# Nanobody variants against an HMA domain-containing protein

The target is an HMA domain-containing protein from Mesangiospermae.

Target sequence: MMKQKIVVKVEMRCEKCRTKALKVAAKMNGVSSMGLEGEEKDKVVVIGDGIDSVKFVKRLRRKVGGVQIVSVTAVA

Starting nanobody, numbered sequentially along the chain: QLQLVESGGGLVQAGGSMRLSCAASGTIFYYEMGWHRQAPGKQRELVAKILFNLPKYDDSVKGRFTISRDNTKNTVYLQMNSLKVEDTAVYYCAAKSILTDDLVYWGQGTQVTVSS

In silico complex, binder last:
Amino acid sequence: MMKQKIVVKVEMRCEKCRTKALKVAAKMNGVSSMGLEGEEKDKVVVIGDGIDSVKFVKRLRRKVGGVQIVSVTAVA
Amino acid sequence: QLQLVESGGGLVQAGGSMRLSCAASGTIFYYEMGWHRQAPGKQRELVAKILFNLPKYDDSVKGRFTISRDNTKNTVYLQMNSLKVEDTAVYYCAAKSILTDDLVYWGQGTQVTVSS
């Protein structure tokens, strides 16, 4: 079974932005693993099955800030 | 219904180290895990919390304490270094649901006593 790994870069403008981004990601259907990456902790990584990346990006933009998709890859 | 059991507390001399563990009865994936403490005559206060791989600390413990979690073992840890007498308290493990507002589970607590 191949899962998807989605990495997005999020504009983290506030003290609570990282917490908000993680909570948005955790509420997406299909997520089995997630976290923050990058030296500035501004990349949200989600791994899972059937994750709606369009909805994910829209929710992040609404609740947190600007979002760029960095990668969408298949993982084991 | 998530049950939390703390362990690792005891007596330690000032300047020493101690590691607390909190074992959960089920998955901790959807929970912000935390450690709180309550000294005699004081209100319970947050010590550290961790949301996935993002830890946060009270200023009084920053640089001395480290929170970590192992989701495969459903366990949360608090490594306490450079302990001070004022760290003496009952330490409680808490699990705050990310998905359900106001849902928090607490452990029974473990006593940490720091002697001078």

Every structure and change in binding here is computed rather than measured.

## Round 1: Asn53Asp and Lys56Asn

The binder gets aspartate in place of Asn53 and asparagine in place of Lys56, both in CDR2. Asn53 rests against target Gly35 and hydrogen-bonds to the Leu36 backbone, while Lys56 grazes target Glu15 and Thr19. With these mutations, the binder is predicted to hold the target far less firmly than the starting baseline. No reliable pose emerges, and either mutation could be responsible.

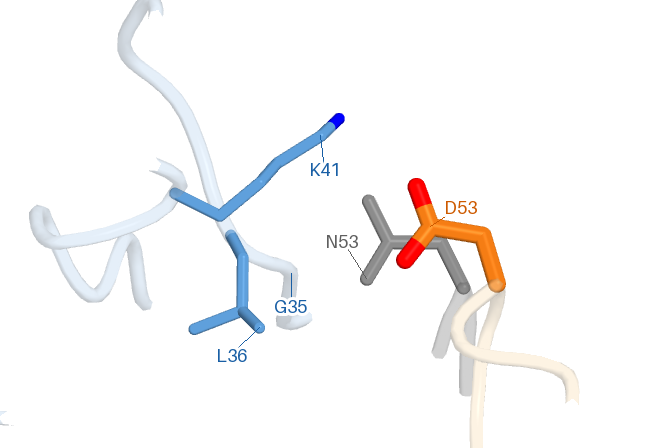
Aspartate in place of Asn53 (old side chain gray, new orange), with target Gly35, Leu36 and Lys41 in blue. Each close-up shows one of several predicted models, with close polar atoms joined by dashes; the text follows the consensus of the predictions, so the two can differ.

## Round 2: Asn53Val and Ile98Glu

Next come valine in place of Asn53, beside the target's strand, and glutamate in place of Ile98, a CDR3 residue lying against target Lys23. The way I read the prediction, this is a large loss for binding. The complex is too uncertain to show contacts, though valine's inability to form side-chain hydrogen bonds may contribute.

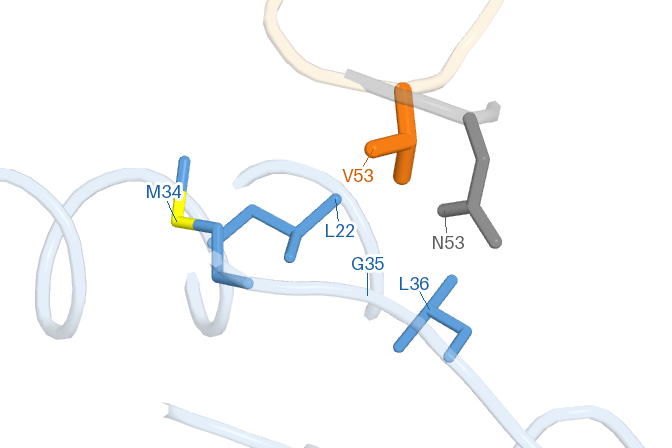
Valine in place of Asn53, with target Leu22, Met34, Gly35 and Leu36.

## Round 3: Phe52Leu and Leu54Arg

CDR2 takes leucine in place of Phe52, which touches target Leu22, Ala26 and Met34, and arginine in place of Leu54, which touches target Leu22 and Leu36. Swap these in and the modelled binder ends up much weaker. It finds no convincing placement, plausibly because a hydrophobic patch loses an aromatic partner and meets a charge.

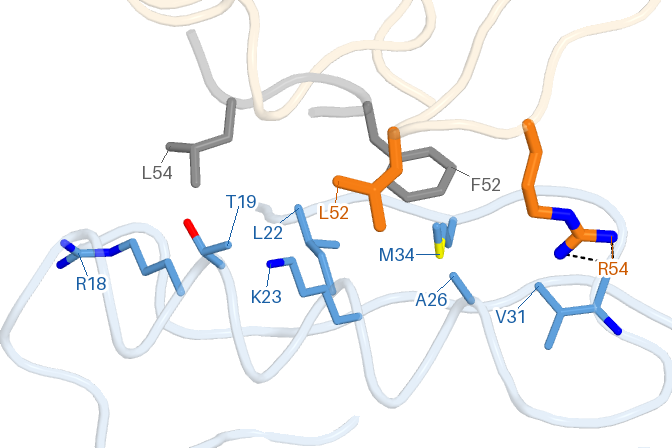
Leucine in place of Phe52 and arginine in place of Leu54, with target residues including Arg18, Leu22 and Met34.

## Round 4: Phe29Glu and Phe52Met

CDR1 gets glutamate in place of Phe29, which covers target Ser32, Ser33 and Met34, together with methionine in place of Phe52 on the hydrophobic patch. If both are engineered in, the target is expected to find a far looser partner. The pose is unresolved, but I suspect losing both rings around target Met34 costs packing.

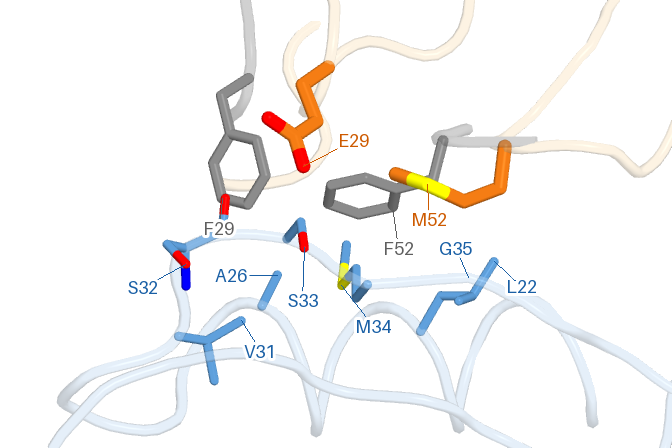
Glutamate in place of Phe29 and methionine in place of Phe52, with target residues including Leu22, Ser33 and Met34.

## Round 5: Phe52Leu

Here leucine in place of Phe52 comes alone, removing the ring between the target's helix (Leu22, Ala26) and strand (Met34). For predicted binding, it is very harmful. There is no dependable pose, but hydrophobicity alone seems insufficient: leucine probably cannot fill the space a broad, flat ring does.

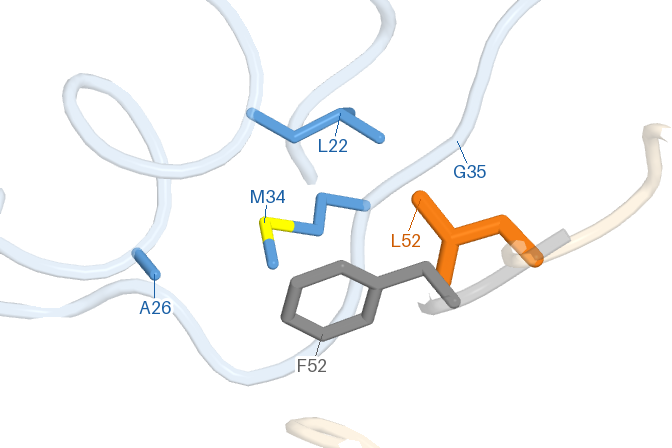
Leucine in place of Phe52, with target Leu22, Ala26, Met34 and Gly35.

## Round 6: Tyr30His

CDR1 receives histidine in place of Tyr30, which only brushes target Ala26 and Val31. With this mutation, the binder is predicted to hold the target far more firmly, and it becomes the baseline.

His30 sits against target Ala26 and hydrogen-bonds to its backbone, while binder Phe29 gains contact with target Val31. The smaller ring likely brings a polar nitrogen to the backbone where tyrosine's distant hydroxyl fits poorly, letting the loop settle closer.

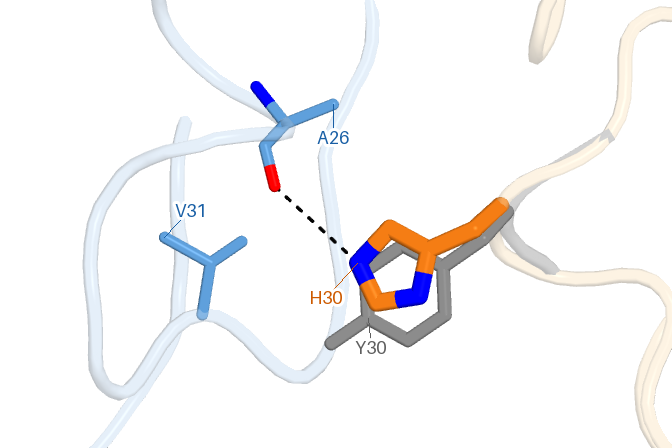
Histidine in place of Tyr30, with target Ala26 and Val31.

## Round 7: Asn53His and Ile98Gln

This round puts histidine in place of Asn53, the partner of target Gly35 and Leu36, and glutamine in place of Ile98, beside target Lys23. As I see it, the pair is a major predicted loss for binding. No trustworthy contacts come out. Extra bulk at 53 or extra polarity at 98 could be the cause.

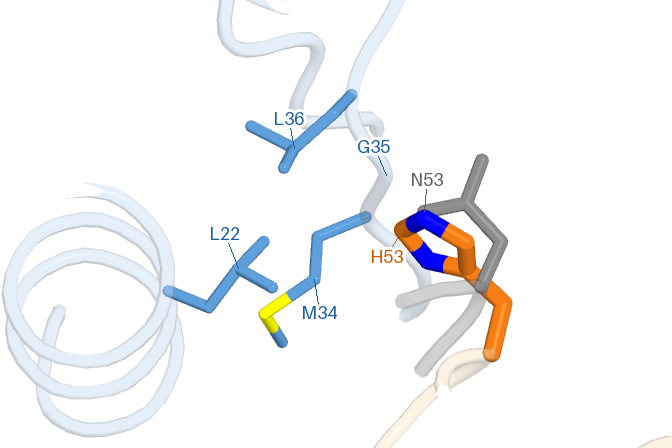
Histidine in place of Asn53, with target Leu22, Met34, Gly35 and Leu36.

## Round 8: Pro55Ala

CDR2 gets alanine in place of Pro55, which makes no lasting target contact. Swap it in and the modelled binder ends up binding much like the baseline, so it is not kept. Alanine also stays clear of the target, and the loop apparently manages without proline's rigidity.

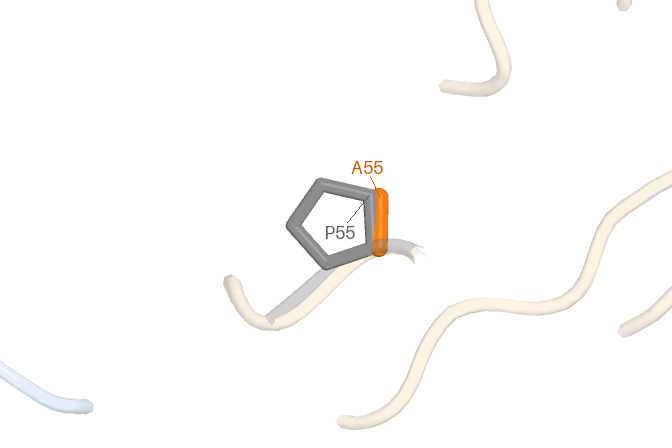
Alanine in place of Pro55, with no target residue near enough to draw.

## Round 9: Phe52Asn

Now asparagine in place of Phe52 removes the ring touching target Leu22, Ala26 and Met34. If this is built in, the target is predicted to find a much looser partner.

Asn52 touches target Met34 and hydrogen-bonds to its backbone, but the helix contacts vanish, and binder Asn53 no longer rests on target Gly35. The new hydrogen bond apparently cannot repay the lost packing.

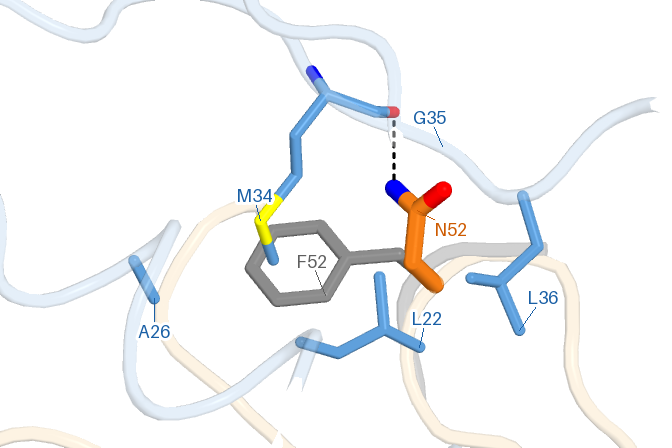
Asparagine in place of Phe52, with target residues including Leu22, Ala26 and Met34.

## Round 10: Lys96Asp

CDR3 takes aspartate in place of Lys96, which has no consistent target contact. For predicted binding, this is beneficial, and it joins His30 in the baseline. Asp96 makes no steady contact either, so contacts don't explain the gain. The target is rich in lysine and arginine, and reversing this charge may improve longer-range electrostatics.

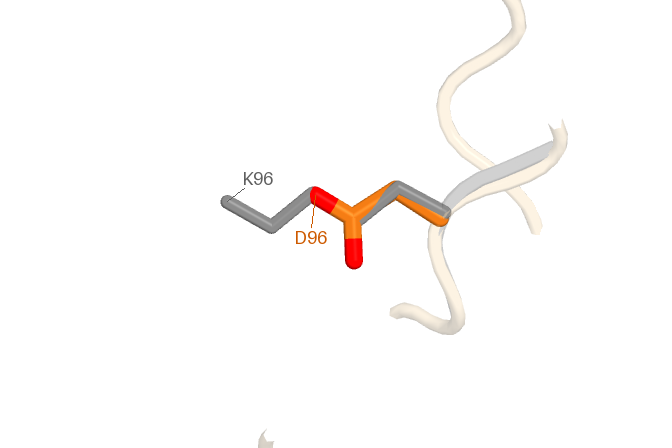
Aspartate in place of Lys96, with no target residue in drawing range.

## Round 11: Phe29Trp and Ile98Tyr

The binder gets tryptophan in place of Phe29, which spans target Val31 through Met34, and tyrosine in place of Ile98, now touching target Lys23 and Ala26. With both, it is expected to grip the target far less firmly. No clear pose results, and either larger side chain might crowd the interface.

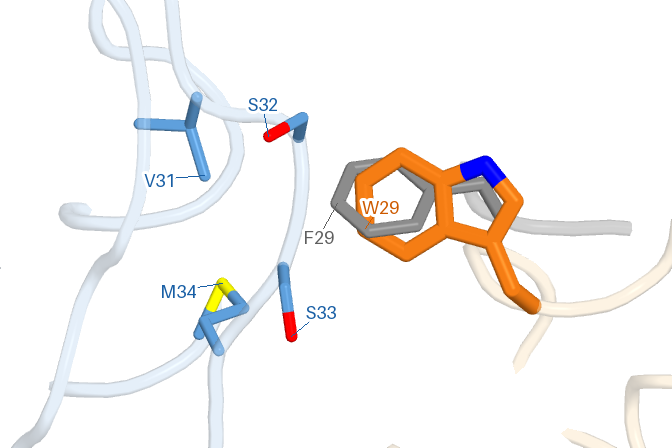
Tryptophan in place of Phe29, with target Val31 through Met34.

## Round 12: Asn53Gln and Leu54Tyr

Here we have glutamine in place of Asn53, which bonds to the target's strand, and tyrosine in place of Leu54, now against target Arg18, Leu22 and Leu36. To my eye, this is a steep computed loss for binding. The placement is uncertain. Glutamine keeps the amide but may overreach, while tyrosine may not fit leucine's space.

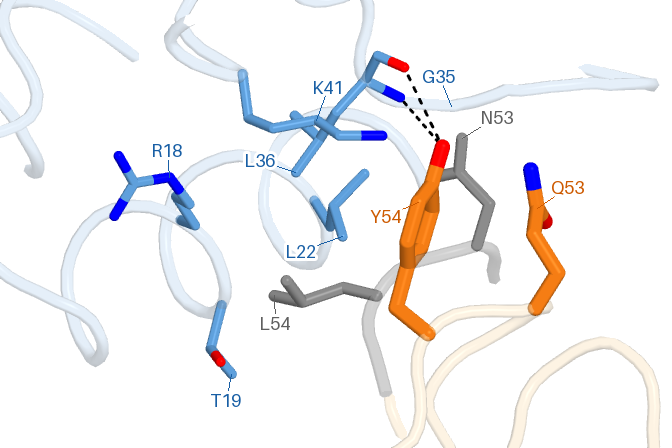
Glutamine in place of Asn53 and tyrosine in place of Leu54, with target residues including Arg18, Leu22 and Leu36.

## Round 13: Phe29Leu

Leucine in place of Phe29 changes only the side chain lying across target Val31 through Met34. Make that swap and the binder ends up far weaker in the prediction. Without a credible pose, I can only infer that this stretch prefers a flat ring to a branched chain.

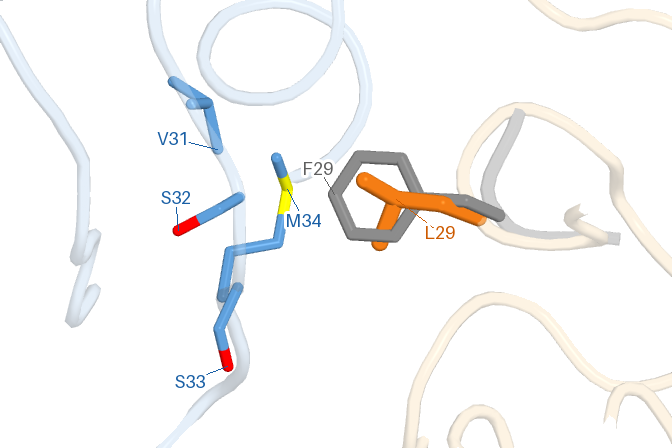
Leucine in place of Phe29, with target Val31 through Met34.

## Round 14: Asp101Glu

CDR3 receives glutamate in place of Asp101, which lacks a stable target contact. If this is engineered in, the target is expected to find an essentially unchanged partner, and the baseline stands. Glu101 likewise forms no lasting contact, and keeping the charge probably leaves little to change.

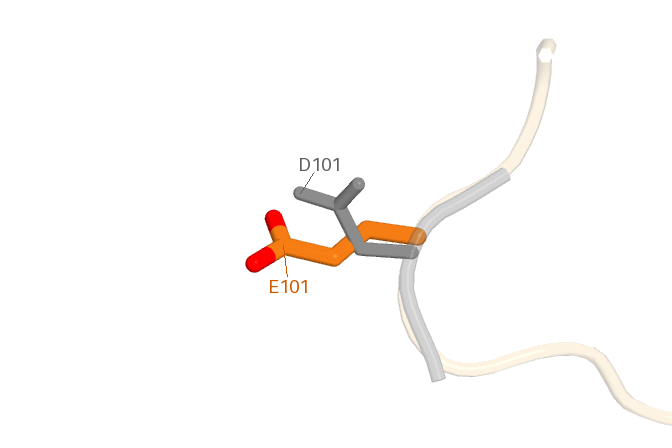
Glutamate in place of Asp101, with no target residue close enough to show.

## Round 15: Pro55Ala and Asp101Glu

Alanine in place of Pro55 and glutamate in place of Asp101 now come together, at positions without steady target contacts. For modelled binding, the combination is beneficial, and both enter the baseline.

Neither new residue engages the target, but binder Ile98 gains contact with target Lys27. Since each mutation alone is about neutral, a small joint shift of the loops is my guess.

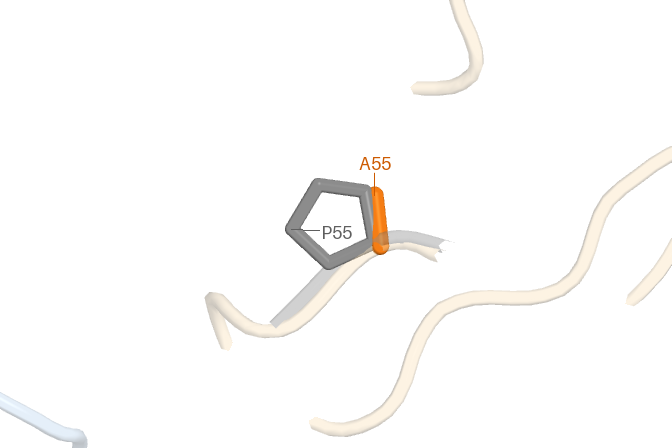
Alanine in place of Pro55, with no target residue near enough to appear.

## Round 16: Glu32Tyr and Leu54Gln

CDR1 gets tyrosine in place of Glu32, which skims target Lys23, and CDR2 gets glutamine in place of Leu54, next to target Arg18, Leu22 and Leu36. With these, the predicted hold on the target is far less firm. No pose is dependable. A polar amide probably suits those leucines poorly, though the mutation at 32 could also contribute.

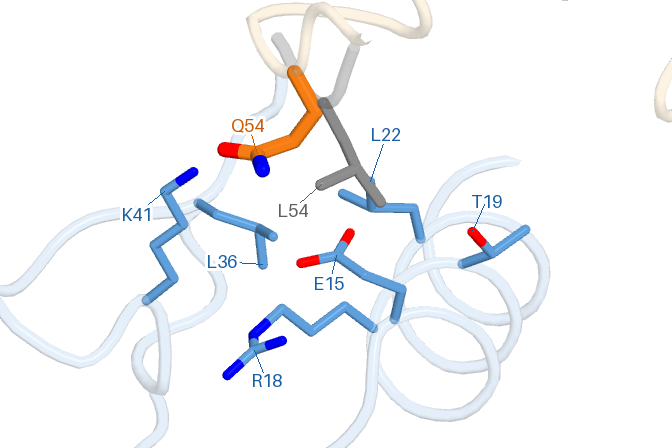
Glutamine in place of Leu54, with target residues including Arg18, Leu22 and Leu36.

## Round 17: His30Gly and Ile98Val

This round has glycine in place of His30, which bonds to target Ala26, and valine in place of Ile98, which reaches target Lys23, Ala26 and Lys27. The way I see it, this is a large predicted loss for binding.

Gly30 loses steady contact and Val98 keeps only target Lys23, although binder Asn53 adds packing against target Leu36. Both smaller residues cover less of the target around Ala26, so either may drive the loss.

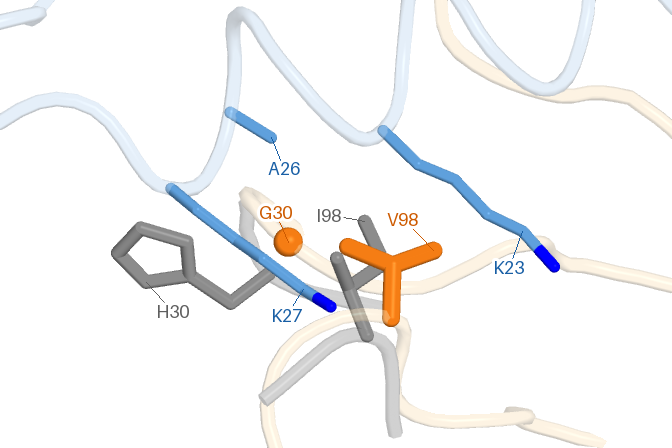
Glycine in place of His30 and valine in place of Ile98, with target Lys23, Ala26 and Lys27.

## Round 18: Phe29Gln

Next is glutamine in place of Phe29, the ring over target Val31 through Met34. Swap it in and the computed binder ends up much weaker. Its pose is doubtful, and as with leucine, the missing aromatic face is the likely reason.

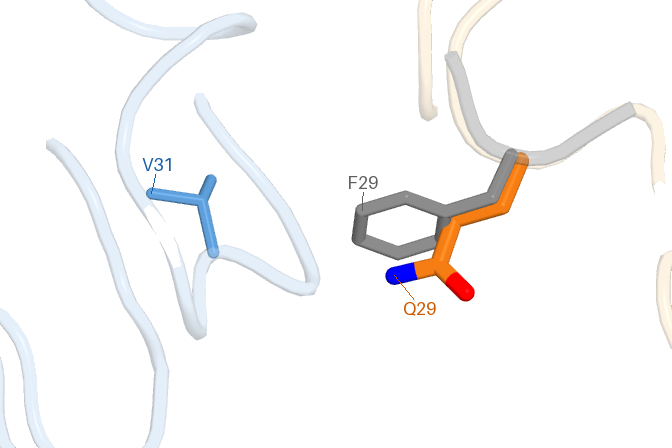
Glutamine in place of Phe29, with target Val31 and the old binder overlaid on the new pose.

## Round 19: Leu54Met

CDR2 takes methionine in place of Leu54, which nestles against target Arg18, Leu22 and Leu36. If this goes in, the target is predicted to find a far looser partner. No reliable contacts emerge. Methionine is also hydrophobic, so leucine's compact, branched shape probably matters.

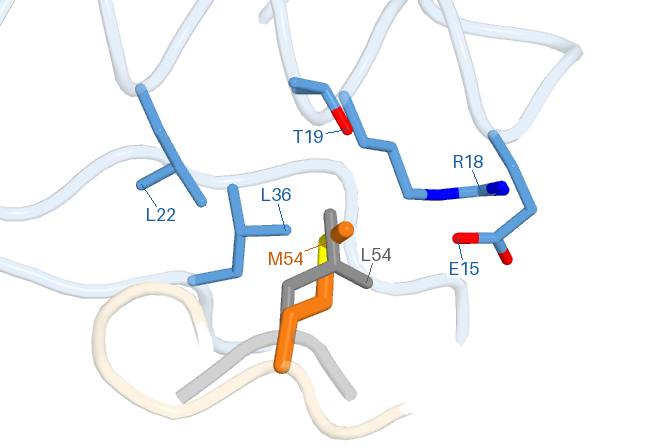
Methionine in place of Leu54, with target residues including Arg18, Leu22 and Leu36.

## What this target wants

The best design carries His30, Ala55, Asp96 and Glu101, and is predicted to bind far better than the start.

Final sequence: QLQLVESGGGLVQAGGSMRLSCAASGTIFHYEMGWHRQAPGKQRELVAKILFNLAKYDDSVKGRFTISRDNTKNTVYLQMNSLKVEDTAVYYCAADSILTEDLVYWGQGTQVTVSS

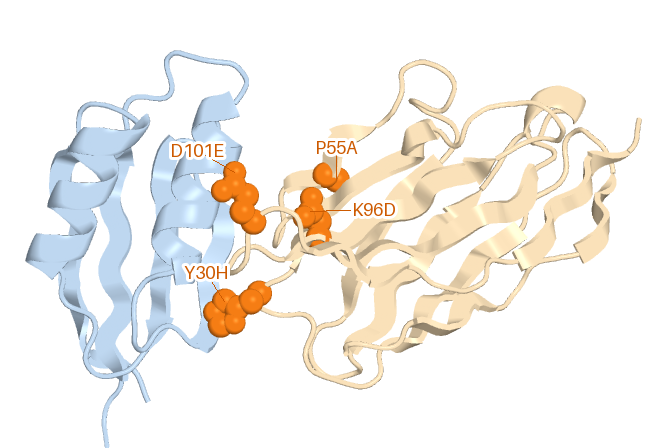
The final complex, with the target pale blue, the binder pale orange and side chains that differ from the start as orange spheres.

The predictions favor closely fitted hydrophobic side chains across the target's helix and strand. Binder Phe29 covers target Val31 through Met34, Phe52 bridges target Leu22, Ala26 and Met34, and Leu54 meets target Arg18, Leu22 and Leu36. Single mutations support all three choices.

They also favor compact polar residues that reach the target's backbone: binder His30 to target Ala26, and binder Asn53 to target Leu36. Binder Ile98 lies along target Lys23, Ala26 and Lys27, though it and Asn53 are only ever mutated alongside another residue. Binder Leu51, never varied, rests on the helix, and Lys56 hydrogen-bonds to target Thr19. Away from direct contact, the predictions prefer aspartate to lysine at 96, and Ala55 together with Glu101.

On this evidence, avoid trading either phenylalanine for an aliphatic or polar side chain, reshaping Leu54, or giving up hydrophobic packing to gain a hydrogen bond.